# Mutating a nanobody against a Robinsoniella ferritin/DPS domain protein

The surface covered by this nanobody was a patch of helices and neighbouring loops on a ferritin/DPS domain-containing protein from Robinsoniella, mixing nonpolar side chains with acidic ones. All structures and effects on binding described here came from computation, not from experiment.

Target sequence: MMQNNSGSTRPVANPDPYPPIKVSRKNPYYAEMLYPAIRAQESEMTAITTYLYQHWILSDRFSDLGKTLMAISKVEMFHLYTIGELITMLGGDPKLANNACECWNADAIDYCQEVHHILAANIASEEGAAAFYQQTAKEIKDPCVSAVLNRLALDEILHVQIFREFLESDKRSV

Starting nanobody: DVQLQASGGGSVQAGGSLRLSCVASQNIFKNYPAGWYRQVPGSQRERVALIGSDTTYYAGSVEGRFTISRDNAKNSIYLQMNNLKPEDSAVYYCRADIFRFYWGQGTQVTVSS

Co-folded model of the target and the binder:
Amino acid sequence: MMQNNSGSTRPVANPDPYPPIKVSRKNPYYAEMLYPAIRAQESEMTAITTYLYQHWILSDRFSDLGKTLMAISKVEMFHLYTIGELITMLGGDPKLANNACECWNADAIDYCQEVHHILAANIASEEGAAAFYQQTAKEIKDPCVSAVLNRLALDEILHVQIFREFLESDKRSV
Amino acid sequence: DVQLQASGGGSVQAGGSLRLSCVASQNIFKNYPAGWYRQVPGSQRERVALIGSDTTYYAGSVEGRFTISRDNAKNSIYLQMNNLKPEDSAVYYCRADIFRFYWGQGTQVTVSS
């Protein structure tokens, strides 16, 4: 389980425990509903890699933001793992390729280096992910799956809050 | 940003047919799940049909009467609605599922008895 308290920066995961990663029964229909979270150009894989890139290019000037981005990328890595587990248990294939067999690749990464753009884009992406997890949890009738998705949404909501706080702090610092 | 344009609604007598169309501004339907939803005023939107990789899914109330399909060359999905009933009257929306939801503006279907 991802531990969100490093003792050096803010928590980057919701404090509630993650529920067990399990499903009530196989349901390839529910696997189809989860595929976007790992296959889309705005997916968990994209969040992981984009936040790592941003950590590398921002850490010299924005040390706290750089550390926070790395920590958040690890939370998104756990989200990717979790969704891959659910897809597999539901009878799907967690390969990182869309329905046309086009593999996920680095063109998905946002290589912008300007911090205001970075924070605004990250907020928008996290809001989209939170809404996706919340709505998908409502549409899926498997309570085990729904509980996991709702819990992942709590992390995304926290990430929105964190990036907003950095955006407000940066406006004052400029 | 992805924009979806739904069309094909209208009025029809019970037992009739309609075909709804949804065109995306970007080439997305070949790559990602998409579906049709409907909403009666005062109710939440309900899923009517979903098209994934090689499979389709239908709500029980429409199975055997409705068919979802995809034309990747036209970047479009369709809903063929046969043997329509008054309870099928609703605003029909298309949605694309790309780790966020993109909705069409809706198209009205009215089935008179």

Residues are numbered sequentially along each chain, not by an antibody scheme. Mutations always refer to the nanobody, whose binding loops are CDR1, CDR2 and CDR3. Each design was built on, and compared with, the best so far, called the parent sequence.

## K30R/A34S

Both mutations lay in CDR1. The starting nanobody could not be placed reliably on the target, so K30 and A34 had no assignable contacts.

Following K30R/A34S, the nanobody was predicted to bind more strongly, and this became the parent sequence. R30 rested against target A100 and formed a salt bridge with target E102, while S34 made no lasting contact. Arginine's long, positive side chain probably helped anchor the loop, although the mutations were not tested separately.

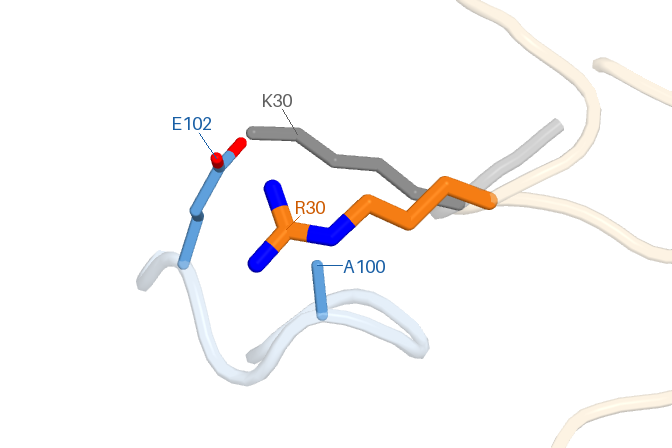
K30R near target A100 and E102, with the old side chain gray, the new one orange and target residues blue. In every panel, a dashed line is a polar contact in that particular model; the text goes by what most predictions agree on, which may be fewer bonds.

## L50I/Y57I/F101K

In CDR2, L50 and Y57 leaned on target Y29, and Y57 hydrogen-bonded to the backbone of target P28 and Y29. In CDR3, F101 lay against target F132 and Q135.

By the model's reckoning, this variant was a far weaker binder than the parent sequence, with no dependable pose. Removing two aromatic rings and putting a charge beside target F132 may have cost too much nonpolar contact.

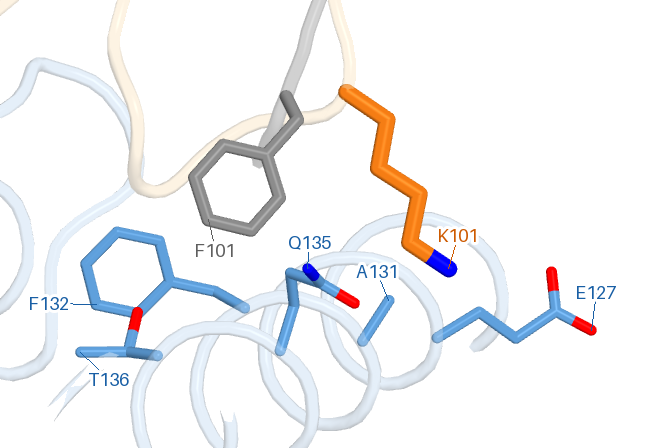
F101K overlaid on the parent's pose, near target F132, Q135 and T136.

## N31Y/Y57F/D97M

CDR1's N31 touched target N98 and hydrogen-bonded through its backbone to target N99. Y57 sat against target Y29, and CDR3's D97 grazed target P36.

Carrying these mutations, the nanobody was impaired in predicted binding. Its position became uncertain, leaving no contacts to show which change was responsible.

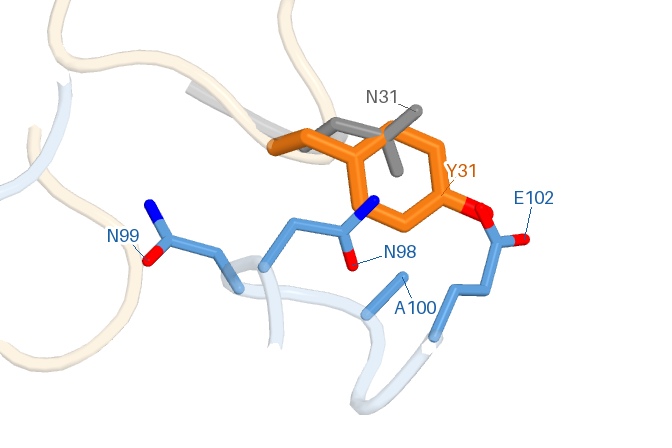
N31Y overlaid on the parent's pose, near target N98, N99, A100 and E102.

## N31L/I98T/F99M

N31 bordered target N98 and N99. In CDR3, I98 brushed target P36 and A40, while F99 filled a largely nonpolar site including target P36, A37, A129, F132 and Y133.

Against the parent sequence, N31L/I98T/F99M was computed to be far stronger, and it was carried forward. L31 kept a backbone bond to target N99, and T98 touched only lightly. M99 nestled against target P36, A37, E42, A129 and F132. Flexible methionine may have fitted better than a rigid ring, but the contacts did not explain so large a gain: the nanobody's R100 even lost a salt bridge to target E42.

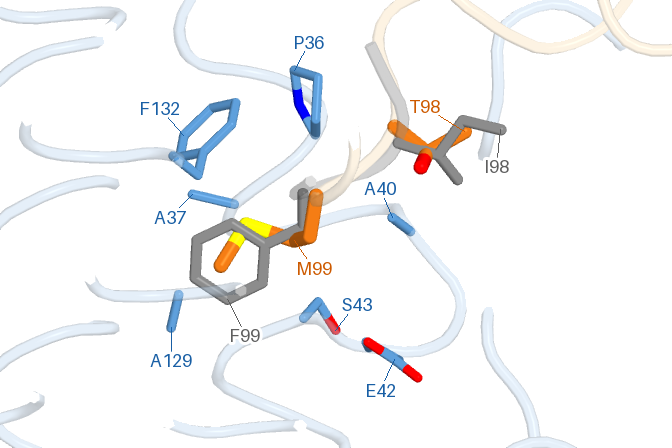
F99M and I98T near target P36, A37, A40, E42, A129 and F132.

## P33S/D97Q/M99Q/R100Y

CDR1's P33 pressed on target E32, and M99 occupied the nonpolar site. D97 and R100 only skimmed target P36 and E42, respectively.

In silico, affinity declined sharply. Q97 hydrogen-bonded to the backbone of target M33, and Y100 to target E42, but S33 made only faint contact and Q99 lost target P36, A37, A129 and F132. The new polar bonds apparently could not replace the lost packing.

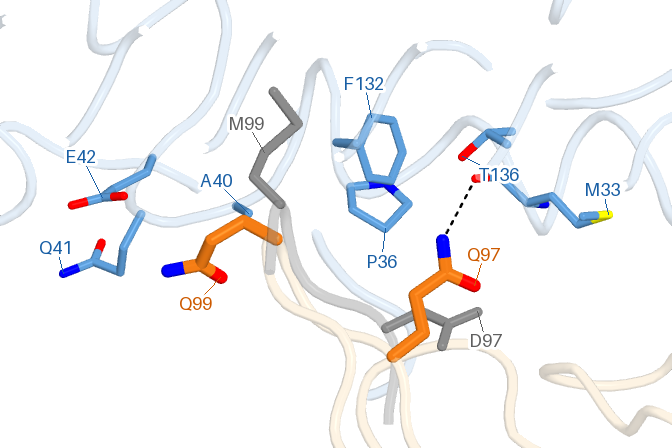
M99Q and D97Q near target M33, P36, A40, E42 and F132.

## R30K/Y57R/M99R

R30 paired with target E102, Y57 lay on target Y29, and M99 reached target A129 and F132.

Following these mutations, modelled binding was much weaker. K30 lost the salt bridge, while R57 still touched target Y29. R99 kept methionine's neighbours and added backbone hydrogen bonds and a salt bridge to target E44. Stripping water from a charged group in a nonpolar site may have outweighed those additions.

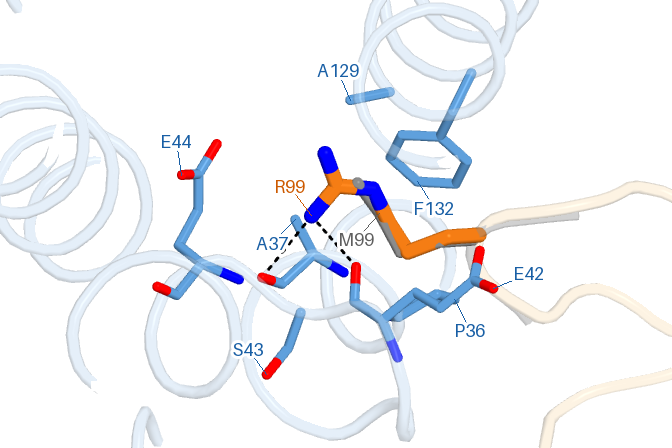
M99R near target P36, A37, E42, E44, A129 and F132.

## L31R/S53K/F101Y

L31 adjoined target N98 and N99, CDR2's S53 touched target N99, and F101 rested on target F132 and Q135.

The model rated this variant a far weaker binder than the parent sequence. R31 reached target E102 for a salt bridge but gave up its packing on target N98 and backbone bond to N99. K53 and Y101 gained hydrogen bonds to target E32 and T136, respectively. The disturbed CDR1 backbone pairing was one plausible cause.

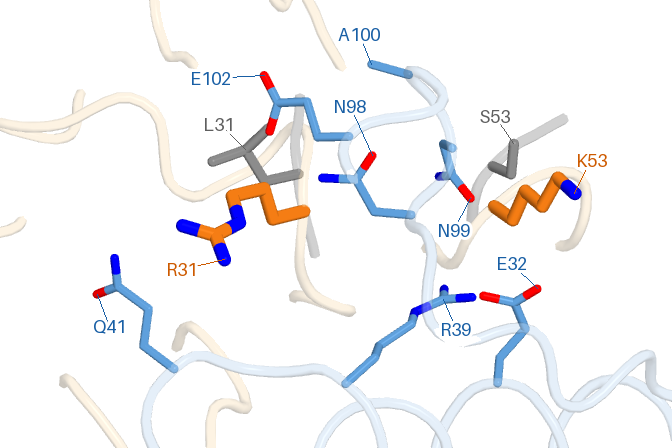
L31R and S53K near target E32, N98, N99 and E102.

## Y32F/G52V/R95K/D97G

CDR1's Y32 contacted target A40, and CDR3's R95 formed a salt bridge with target E139. CDR2's G52 grazed target E32 and N99, as D97 did target P36.

With these mutations, expected binding was severely impaired and no reliable pose emerged. Valine may have crowded glycine's spot, or lysine may have reached target E139 less well than arginine.

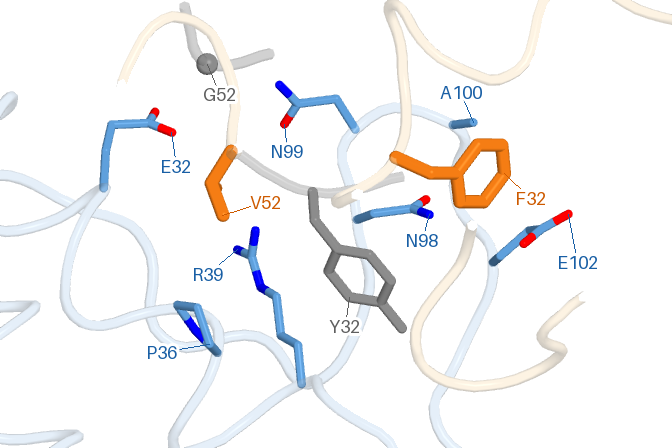
Y32F and G52V near target E32, P36, R39 and N99.

## L50K/G52V/R100Y

L50 sat against target Y29 and E32, with G52 close by. R100 made glancing contact with target E42.

Set beside the parent sequence, this design was predicted to be far weaker and could not be placed with confidence. G52V had now appeared in both of the latest losses, though charge at position 50 could equally have disrupted packing on target Y29.

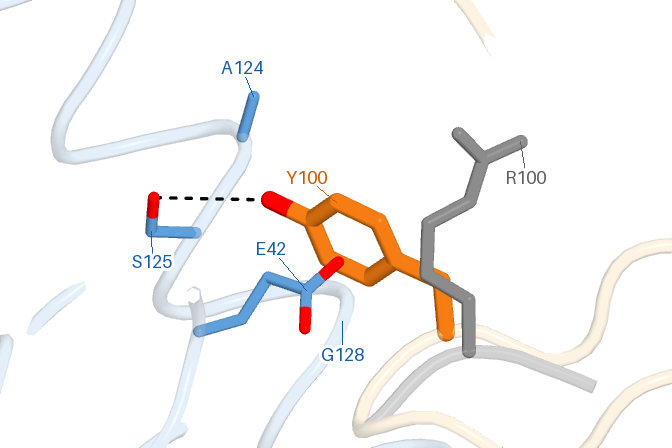
R100Y near target E42, A124, S125 and G128.

## L50V/M99I

L50 spanned target Y29 and E32, while M99 touched target P36, A37, E42, A129 and F132.

Computed affinity fell steeply. V50 no longer reached target E32, and I99 lost target A37 and A129. Both replacements were hydrophobic but shorter and branched near the backbone, suggesting that reach and shape mattered too.

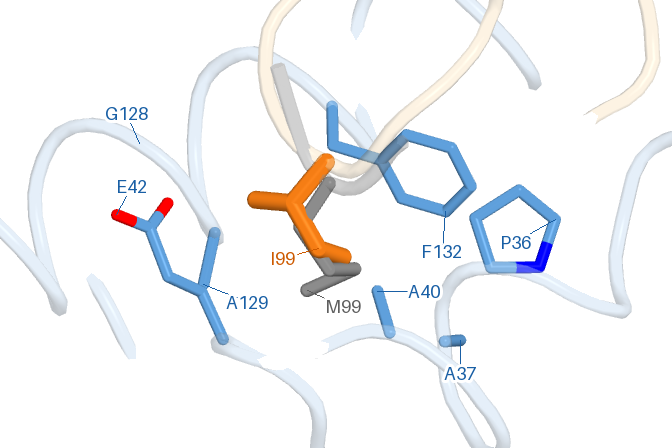
M99I near target P36, A37, E42, A129 and F132.

## L31D/F101L

L31 lay along target N98 and N99, and F101 against target F132 and Q135.

Following L31D/F101L, the nanobody was predicted to bind about as strongly as before, and the parent sequence was retained. D31 preserved the packing and backbone bond despite approaching the like-charged target E102, and L101 kept phenylalanine's partners. Both positions seemed tolerant when those contacts survived.

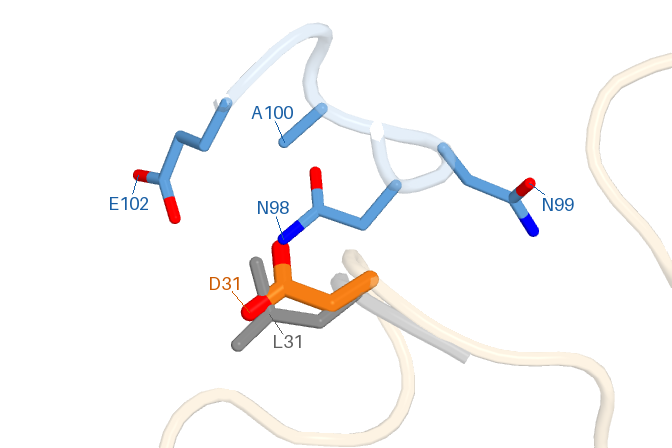
L31D near target N98, N99, A100 and E102.

## L31N/T55G/Y57F

L31N restored the original residue beside target N98 and N99. In CDR2, T55 scarcely met target E32, and Y57 leaned on target Y29.

By the model's estimate, this variant was a stronger binder, and it became the parent sequence. N31 and G55 kept their predecessors' contacts, while F57 spread across target P28, Y29 and E32. The nanobody's S53 and D54 gained hydrogen bonds to target E32, suggesting that CDR2 had settled closer. Y57F had also been in an earlier losing design, so its effect may have depended on the accompanying mutations.

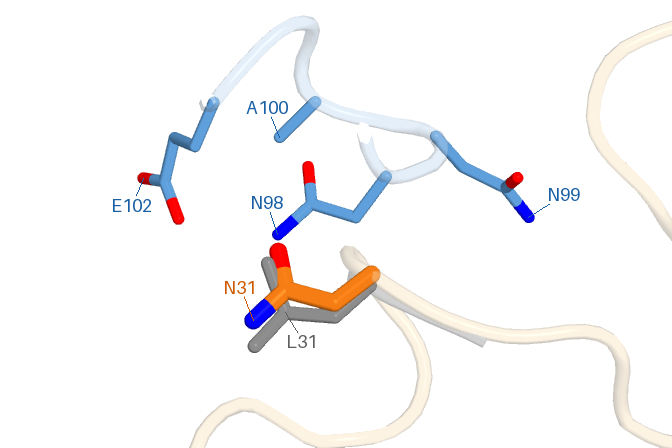
L31N near target N98, N99, A100 and E102.

## G52F/S53D/F57L/F101N

G52 bordered target E32, to which S53 hydrogen-bonded. F57 covered target P28, Y29 and E32, and F101 touched target F132 and Q135.

Carrying these mutations, the nanobody was greatly impaired in modelled binding and lacked a trustworthy pose. Bulk at position 52, an acid facing target E32 and the loss of the rings at 57 and 101 were all possible causes.

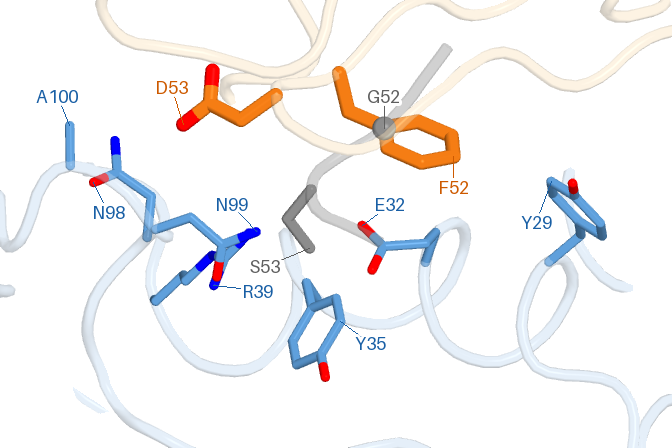
S53D and G52F near target Y29, E32, R39 and N99.

## G52N/S53K/D97V/M99K

G52 and S53 faced target E32 and N99, D97 brushed target P36, and M99 filled the nonpolar site.

Compared with the parent sequence, the prediction was far weaker, again without a settled pose. The design enlarged position 52 and put charge at position 99, and either could have hindered a close fit.

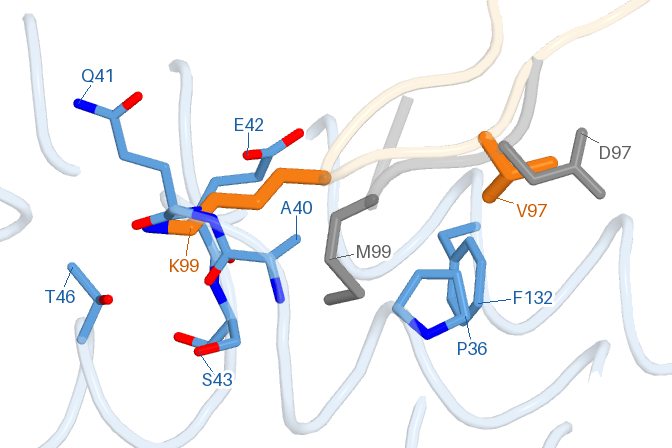
M99K and D97V overlaid on the parent's pose, near target P36, A40, E42 and F132.

## I28V/F29L/D54Q/T56A

CDR1's I28 and F29 and CDR2's T56 had no persistent target contacts. D54 bonded through its backbone to target E32, leaving their negative charges close together.

In silico, affinity improved, and this design became the parent sequence. Q54 kept the backbone bond, packed against target P28 and Y35, and hydrogen-bonded to Y35. The nanobody's S53 gained a hydrogen bond to target R39. Relieving the charge repulsion was the likeliest explanation, although V28, L29 and A56, still without steady contacts, could have acted indirectly.

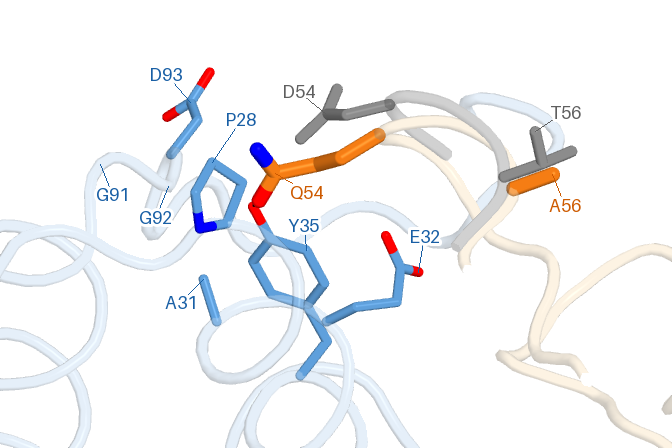
D54Q and T56A near target P28, E32 and Y35.

## R30K/N31Y/M99R

R30 formed its salt bridge with target E102, N31 paired with the backbone of target N99, and M99 lay between target P36 and F132.

Following these mutations, predicted binding was weaker. Y31 added a hydrogen bond to target E102, and R99 a salt bridge to target E44. However, K30 again lacked its salt bridge, R99 left target P36, and the nanobody's P33 and L50 came away from target E32. The new bonds apparently did not compensate.

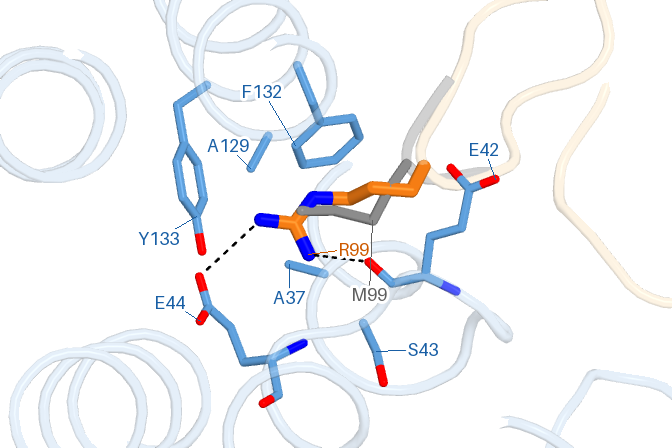
M99R near target A37, E42, E44, F132 and Y133.

## The final sequence and the target's preferences

The best design combined K30R/A34S, I98T/F99M, T55G/Y57F and I28V/F29L/D54Q/T56A, with position 31 back at asparagine. It had a confidently modelled interface and was predicted to bind far better than the starting nanobody.

Final nanobody: DVQLQASGGGSVQAGGSLRLSCVASQNVLRNYPSGWYRQVPGSQRERVALIGSQGAFYAGSVEGRFTISRDNAKNSIYLQMNNLKPEDSAVYYCRADTMRFYWGQGTQVTVSS

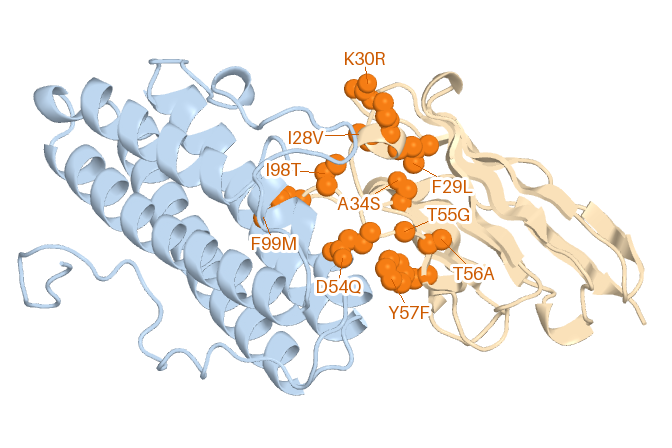
The whole final complex, with the target pale blue, the nanobody pale orange and side chains that differ from the start as orange spheres.

Because mutations came in groups, each positional preference remained an inference. In CDR3, the predictions favored flexible, nonpolar M99 against target P36, A37, A129 and F132, and a hydrophobic residue at 101, phenylalanine or leucine, beside target F132. In CDR2, they favored L50 and an aromatic residue at 57 on target Y29, glycine at 52, and neutral polar S53 and Q54 around target E32, Y35 and R39. In CDR1, several side chains served at 31 while its backbone stayed paired with target N99. Arginines supplied the salt bridges: R30 to target E102, and R95 and the never-mutated framework R47 to target E139.

The predictions argued against lysine at 30, shorter or charged residues at 50, any side chain at 52, an acid facing target E32, and polar, charged or branched replacements at 99. Above all, they favored keeping nonpolar packing and backbone pairing over trading them for extra hydrogen bonds or salt bridges.